# Mutating a nanobody against a DmmA-like protein

The target is a dimethylamine monooxygenase subunit DmmA-like C-terminal domain-containing protein from Actinomycetota.

Target sequence: MTMVDAAPATPAPDGRLGEQPGEKPVEQPLGLPVWPAEPEPVDPRATGYLVAVCGADPRAEAVGAYWSAAATRVAPTRLLALPDGPVGAGRDLLVRALGELRTGARVMVAGGRHDVLVALAVCRAQGACPEELRSFAVDAHDGPVPLPVFCAHCRAVHAMTAEPGGTTTCPGCARELDVHPHHSAALGAFLASDARARELA

Starting nanobody, numbered sequentially rather than by an antibody scheme: QLQLVESGGGLVQPGGSLRLSCEASGFTGSTGSFYWYRQAPGKQRELVAFIIRSGWIVYADSVKGRFTISRDNAKNTVYLQMNSLRPEDTAIYYCVTFLWKGYEADLYWGKGTPVTVSS

Predicted structure:
């Protein structure tokens, strides 16, 4: 048998580049996050690691396990599961774990695009800087998935199935929104505006 | 209690083959992914390959094309077929799995099976 990579449907796009680095999703020229093709290696300078596995996708567990195997050779490592994502009780678990970290720690988040973006926003709100964060989205090429989208009418971020540049319906107020190809790292969400406002101009 | 028992290691010449097995027993729940790690003398443990429940497989670059991981869920067994072995593959090989307990996962390690590739 030749090289047998049974990696199904490419949970992560192997060998594809166009983005990279490491602290956070790299935005494209249009303000879109760019998702790495492979998980970045752990930062070997860390004094400790927190590995958060968000959601129920087994690919996220696999990435978390991959990171944990490397991280435990370097420094104390905690693996945290957030099966319902970094919202509600999952947010509280993540915030508590972040508060227990010491200076020099690194945080690595694996999950779907929604959960990664939300978790990174939680980390930033707790004071993490970009070089302390790594992330990997296992559903980057799965087609449409829920994304964090800010609704200006609700003044809130909701999970909405959309593509940047497309439209969706806000679950909070039922407005049709144009989802802009612009992601706000501070909000942890894509920006959006009322689709009817464009028509009225 | 969960036990992971590796077998199939031994002494082999360069270019040879070995098939490692790891049988998991004592489960009171379900396991997710299985992993093979190895530790060469004087070095840290490194990932060799893993296979998740859905069949997704990852190999370390150093073994791609030479090693094949597979699992038999009916026997709770994971395998590592190692072909075209090289002296740098000499190590103790460990079978590993995660078992989730609430929000944290614990790693369970086998005792290891030594592999020596030498003339």
């Amino acid at each position: 048998m030749t090289m047998v990579d049974a990696a199904p449907a490419t949970p992560a796009p192997d060998g594809r580049l166009g983005e990279q680095p490491g602290e956070k999703p790299v935005e494209q020229p249009l303000g879109l996050p760019v998702w790495p093709a492979e998980p970045e290696p752990v930062d070997p300078r860390a004094t400790g690691y927190l590995v958060a596995v968000c959601g129920a996708d087994p690919r996220a567990e696999a990435v978390g396990a991959y990171w944990s195997a490397a991280a435990t050779r370097v420094a104390p490592t905690r693996l945290l599961a957030l099966p319902d994502g970094p919202v509600g009780a999952g947010r509280d678990l993540l915030v508590r774990a972040l508060g227990e970290l010491r200076t020099g720690a690194r945080v690595m988040v694996a999950g779907g695009r929604h959960d990664v973006l939300v978790a990174l926003a939680v980390c930033r709100a707790q004071g993490a800087c970009p070089e302390e964060l790594r992330s990997f989205a296992v559903d980057a090429h799965d087609g449409p998935v829920p994304l964090p989208v800010f609704c200006a009418h609700c003044r809130a971020v909701h999970a909405m199935t959309a593509e940047p540049g497309g439209t969706t319906t806000c679950p909070g107020c039922a407005r049709e929104l144009d989802v802009h190809p612009h992601h706000s790292a501070a909000l942890g969400a894509f920006l959006a505006s009322d689709a009817r406002a464009r028509e009225l101009a | 209690q969960l036990q992971l028992v590796e077998s199939g290691g031994g002494l082999v010449q360069p270019g040879g083959s070995l098939r490692l097995s790891c049988e998991a027993s004592g489960f009171t729940g379900s396991t997710g992914s299985f992993y093979w790690y190895r530790q060469a003398p004087g070095k840290q443990r490194e990932l060799v390959a893993f296979i998740i429940r859905s069949g997704w497989i990852v190999y370390a670059d150093s073994v791609k094309g030479r090693f094949t991981i597979s699992r038999d869920n009916a026997k709770n067994t994971v395998y590592l077929q190692m072909n075209s072995l090289r002296p740098e593959d000499t190590a103790i090989y460990y079978c590993v799995t995660f078992l989730w307990k609430g929000y944290e996962a614990d790693l369970y390690w086998g005792k290891g099976t030594p592999v020596t590739v030498s003339s």

All structures and effects on binding are computed by a structure prediction model, not measured.

1. The starting design, as current lead, receives G32→K/I52→M/Y59→D/Y103→F. Binder G32 and Y59 graze target E61 and V4, respectively, and I52 rests on target P58 and A62. In CDR3, Y103 forms a backbone-to-backbone hydrogen bond with target A81 and lies against target P83 and L93. The variant's predicted binding is judged worse. The model cannot place it reliably, so contacts do not reveal which mutation is responsible.

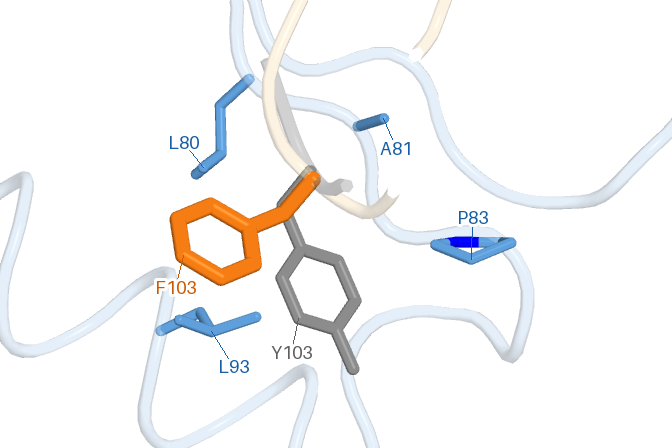
Y103→F overlaid on the earlier pose, with the old side chain gray, the new one orange, and target L80, A81, P83 and L93 blue. Here and below, any dashes link polar atoms that lie close in one sampled model; the text counts only contacts that most of the models share.

2. W56→Y changes a CDR2 tryptophan that lies against target A7, P8, R59 and A62. Under this mutation, predicted affinity moves downward. No dependable binding geometry emerges. The smaller ring may cover this loop and helix less well, at least in the starting design's orientation.

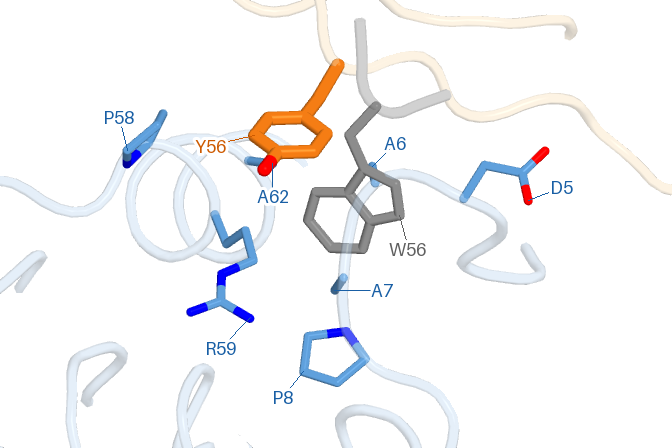
W56→Y beside target A7, P8, P58, R59 and A62.

3. G55→A/W100→T/A105→K alters CDR2 and CDR3. Binder G55 has no consistent partner, W100 sits on target L79 and A81, and A105 brushes target L79. With these mutations, the binder is predicted to hold the target less tightly. Its placement is uncertain. Losing a ring from the hydrophobic strand and adding a charge beside it are both plausible costs.

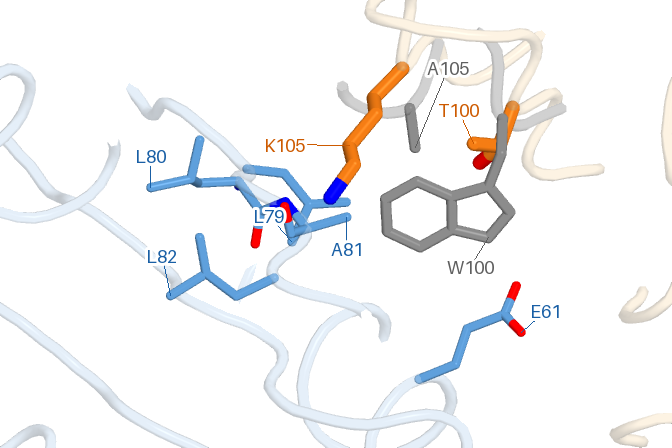
W100→T/A105→K overlaid on the earlier pose, near target E61, L79, L80 and A81.

4. In I52→T/I57→T/W100→K/E104→L, the outgoing I52 contacts target P58 and A62, and W100 covers target L79 and A81. Binder I57 and E104 only skim target A6 and L79, respectively. Against the current lead, computed binding is judged worse. There is no reliable complex to inspect, but a charged lysine may suit the nonpolar patch under binder position 100 poorly.

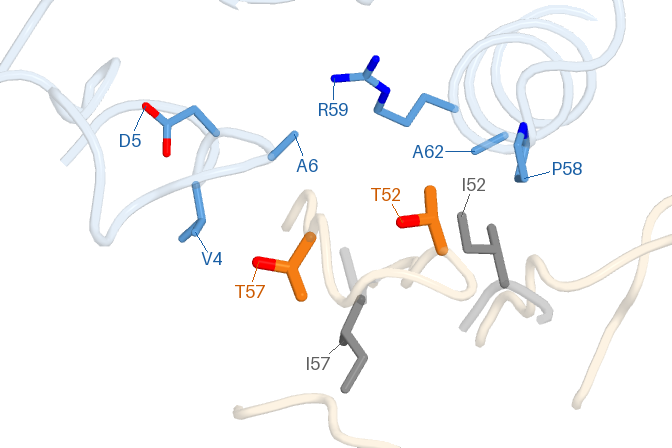
I52→T/I57→T near target V4, A6, P58 and A62.

5. G32→F/G55→A/I57→V changes peripheral positions in CDR1 and CDR2. Binder G32 and I57 lightly touch target E61 and A6, respectively, while G55 makes no lasting contact. Modelled affinity falls. The variant has no well-defined position, and the sparse original contacts do not explain the loss. One of the glycines may permit a loop shape that larger residues disturb.

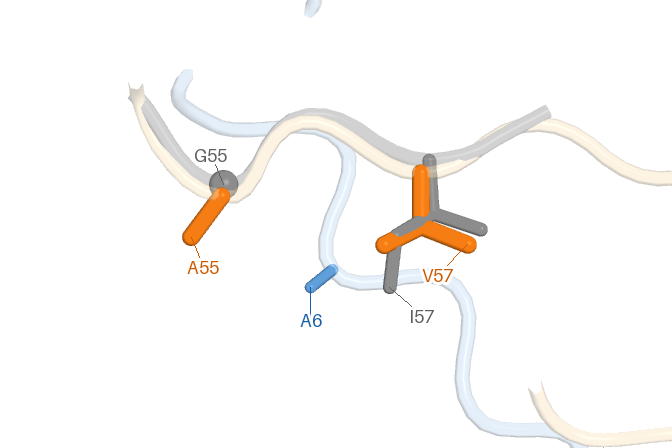
I57→V/G55→A overlaid on the earlier pose, near target A6.

6. I52→T/W56→Y/W100→K/Y103→G affects both ends of the interface. Binder I52 and W56 together cover target A7, P8, P58, R59 and A62, while binder W100 and Y103 engage target L79, A81, P83 and L93. The binder is expected to attach less tightly. No trustworthy arrangement is found. Removing both CDR3 rings may contribute, and W56→Y is already unfavorable alone in this background.

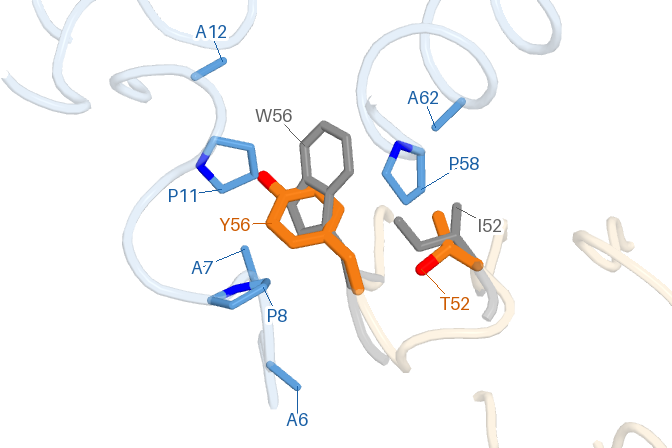
W56→Y/I52→T overlaid on the earlier pose, near target A7, P8, P58 and A62.

7. Y103→N replaces the binder residue that bonds through its backbone to target A81 and leans on target P83 and L93. Predicted binding is judged about equivalent, and the current lead stays. N103 keeps the backbone bond, and its side chain adds a hydrogen bond to the backbone of target A81. This polar contact probably offsets the lost ring packing.

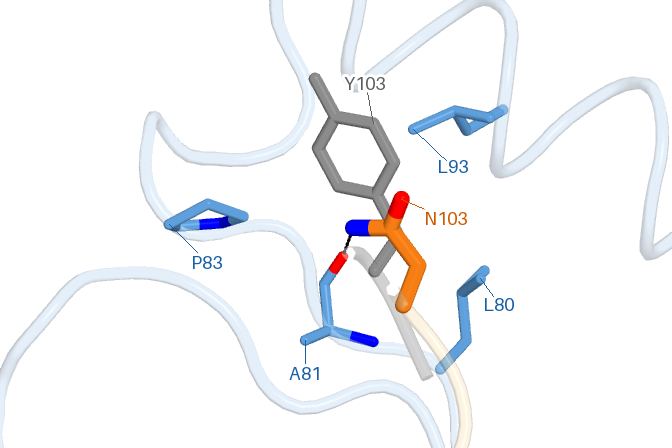
Y103→N beside target L80, A81, P83 and L93.

8. W56→V/F98→L/W100→N/Y103→N removes aromatic side chains from CDR2 and CDR3. Binder W56 touches target A7, P8, R59 and A62, and F98 bridges target A65 and L79. Binder W100 and Y103 meet the target strand around A81. Under these mutations, computed affinity drops. The model gives no convincing complex. Since Y103→N is tolerated alone, lost packing at the other positions is the likelier cause.

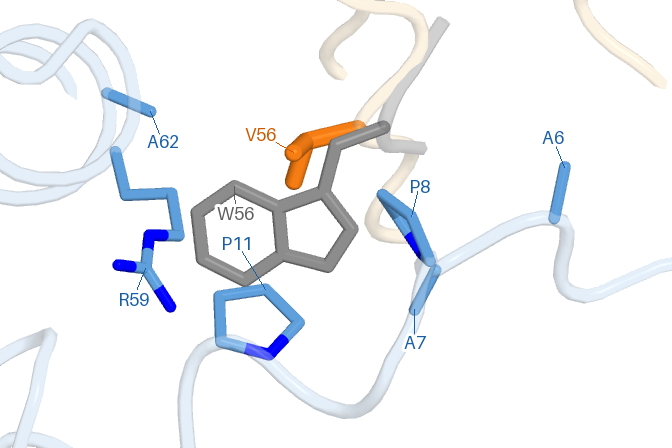
W56→V overlaid on the earlier pose, near target A7, P8, R59 and A62.

9. I57→L/Y59→F/Y103→L changes two CDR2 residues that graze target A6 and V4, along with the tyrosine on target A81, P83 and L93. In the prediction, the binder appears to bind less tightly. Its orientation is unresolved. Leucine offers neither tyrosine's flat ring nor asparagine's side-chain hydrogen bond, though the CDR2 mutations could also be responsible.

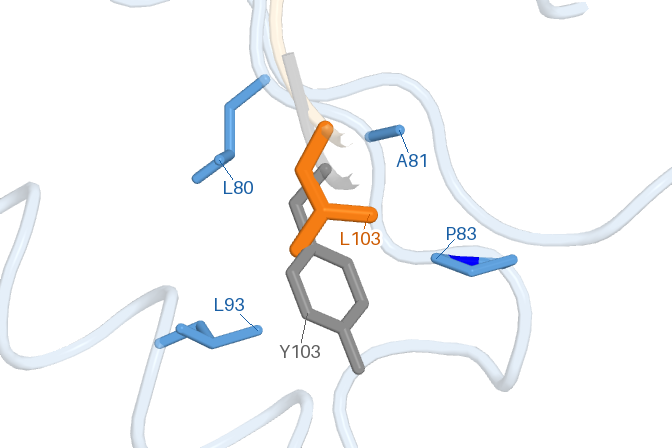
Y103→L beside target L80, A81, P83 and L93.

10. A105→G removes a methyl group from a CDR3 residue in faint contact with target L79. Predicted binding is judged better, and this variant becomes the current lead. G105 hydrogen-bonds backbone to backbone with target L79, extending the pairing that binder position 103 makes with the same strand. Glycine's small size and flexibility probably let the chains approach. The binder shifts, bringing its W100 onto target V53, E104 onto target R78 and L107 onto target S68. Binder R45 loses its hydrogen bond to target R73, and W56 leaves target A62.

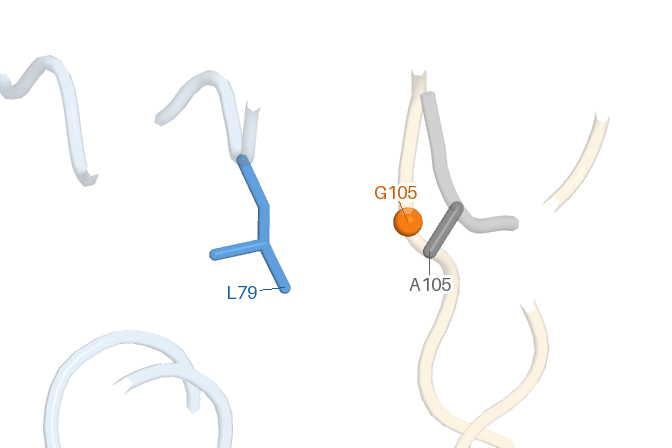
A105→G beside target L79.

11. R53→K/W56→Y/Y103→N is made on the G105 lead. Here binder R53 has no stable partner, W56 rests on target R59, and Y103 still engages target A81, P83 and L93. Predicted affinity moves upward, and all three mutations carry forward. The binder repositions, with Y56 against target P58 and R59, N103 bonding to target A81 through both backbone and side chain, and K53 still without a partner. Because W56→Y is unfavorable in variant 2, its effect seems to depend on the pose or the accompanying mutations. No single change can take the credit.

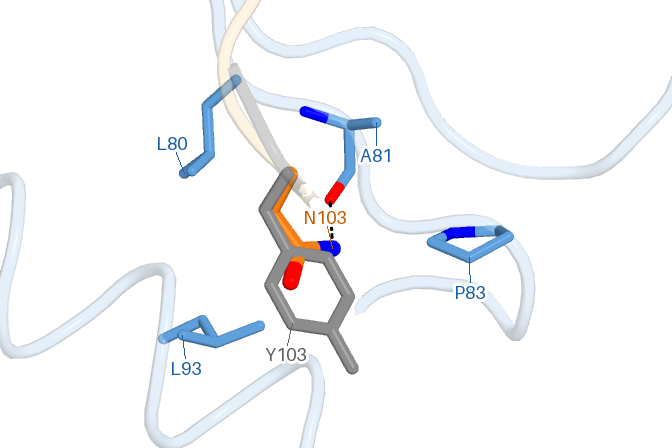
Y103→N with target L80, A81, P83 and L93.

12. I52→R/Y56→L/L107→S replaces residues that pack against the target helix. Binder I52 touches target P58, Y56 covers target P58 and R59, and L107 in CDR3 meets target S68 and A69. The binder is predicted to bind far less tightly. It cannot be positioned with confidence. Serine gives up nonpolar surface, leucine lacks the ring, and arginine may be repelled by target R59, so any of them could contribute.

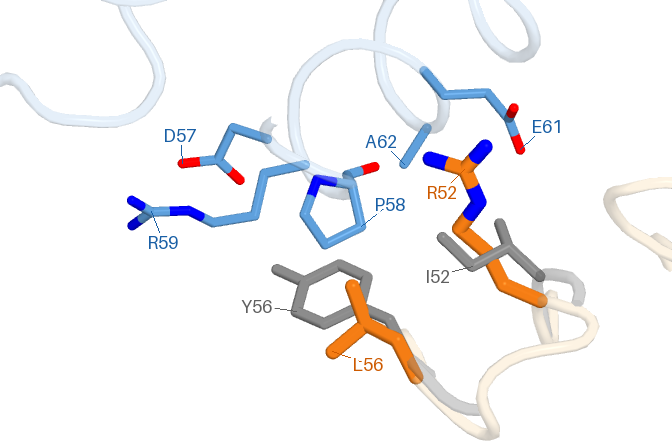
I52→R/Y56→L overlaid on the earlier pose, near target P58, R59, E61 and A62.

13. In I52→T/V58→G/W100→Y/E104→L, binder I52 starts on target P58 and V58 has no regular contact. Binder W100 covers target V53, L79, L80 and A81 and hydrogen-bonds to target E61, while E104 forms a salt bridge with target R78. Computed binding is judged far better, making this the current lead. T52 now meets target E61, G58 grazes target D5, Y100 lies on target L79 and A81, and L104 rests against target R78 and L80. As the binder resettles, its Y35 and Y37 gain hydrogen bonds to the target backbone at A65 and A69. Its R45 no longer crowds the like charge of target R73, although its S33 loses a bond to target E61. The gain may come from this overall fit. I52→T and E104→L also occur in variant 4, alongside K100, so context probably matters.

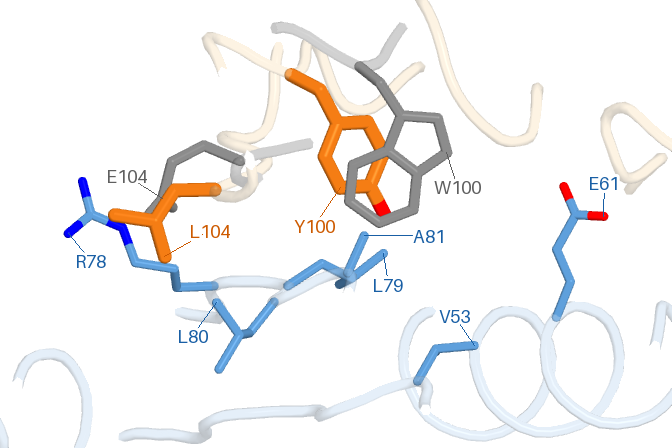
W100→Y/E104→L among target V53, E61, R78, L79, L80 and A81.

14. I57→T changes a CDR2 residue with no persistent target contact. Predicted affinity hardly moves, and the mutation is not kept. T57 likewise finds no partner, which probably explains the tolerance. Binder S54 loses its backbone hydrogen bond to target E61 without evident cost.

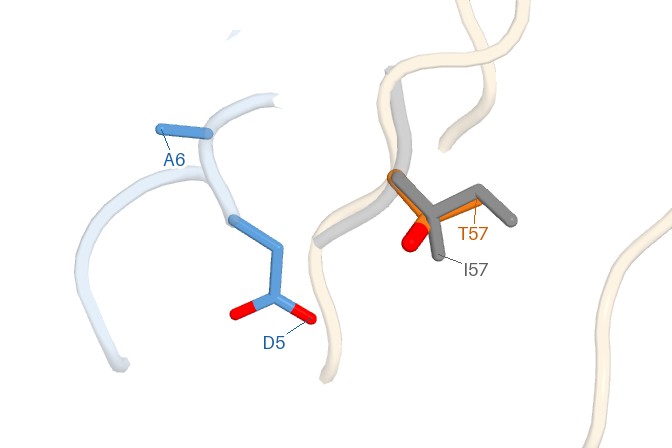
I57→T near target D5 and A6.

15. T52→G/S54→N/L104→K/D106→Y alters CDR2 and CDR3. Binder T52 rests on target E61, and S54 hydrogen-bonds to that glutamate and touches target P58. Binder L104 lies on target R78 and L80, and D106 forms a salt bridge with that arginine. With these mutations, the binder is expected to bind far less tightly. No credible placement results. Removing an acid and adding a lysine beside target R78 may turn attraction into repulsion, while the CDR2 changes may loosen the hold on target E61.

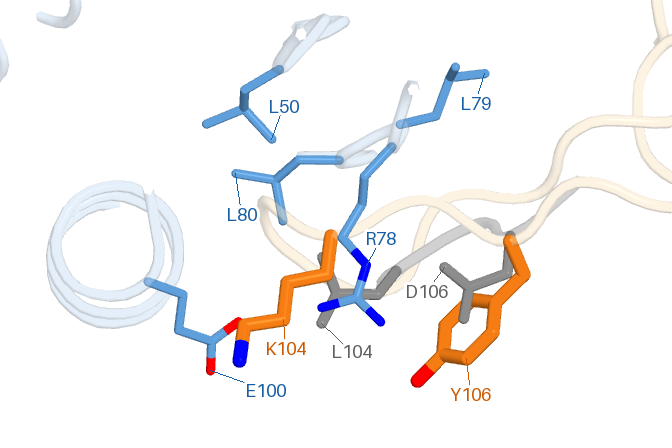
L104→K/D106→Y overlaid on the earlier pose, near target R78, L79 and L80.

The best design overall is variant 13, which carries I52→T/R53→K/W56→Y/V58→G/W100→Y/Y103→N/E104→L/A105→G. Its interface is modelled with confidence, and its predicted binding is far better than that of the start.

Final sequence: QLQLVESGGGLVQPGGSLRLSCEASGFTGSTGSFYWYRQAPGKQRELVAFITKSGYIGYADSVKGRFTISRDNAKNTVYLQMNSLRPEDTAIYYCVTFLYKGNLGDLYWGKGTPVTVSS

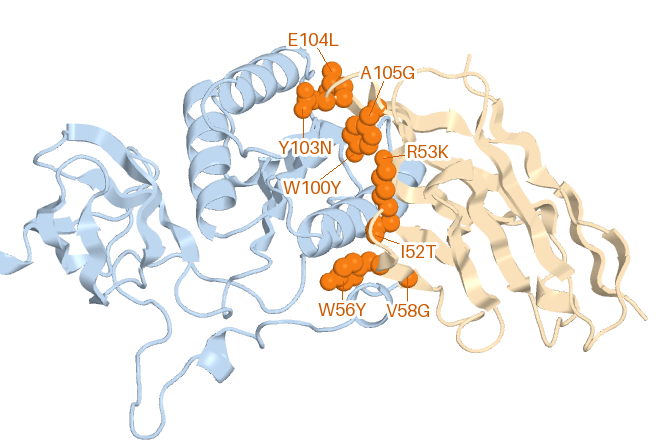
The whole final complex, with the target pale blue, the binder pale orange and side chains that differ from the start as orange spheres.

The predictions favor a CDR3 that pairs its backbone with the target strand at L79 and A81. Glycine at binder position 105 is the only improvement isolated by a single mutation, and position 103 accepts tyrosine or asparagine. Evidence from combined mutations supports an aromatic ring at binder 100 over target L79 and A81, leucine at 104 against target R78 and L80, and aspartate at 106 opposite the charge of target R78.

Along the target helix, the favored design packs with binder F50, Y56, F98 and L107, and reaches the helix backbone with Y35 and Y37. It places small polar residues, T52 and S54, by target E61. Its framework adds a salt bridge from K64 to target D5.

The predictions argue against nonaromatic residues at binder 56 and 100, positive charges at 52, 104 and 105, and removal of the acid at 106. These cautions all come from variants with several mutations, so the cost of each remains an inference.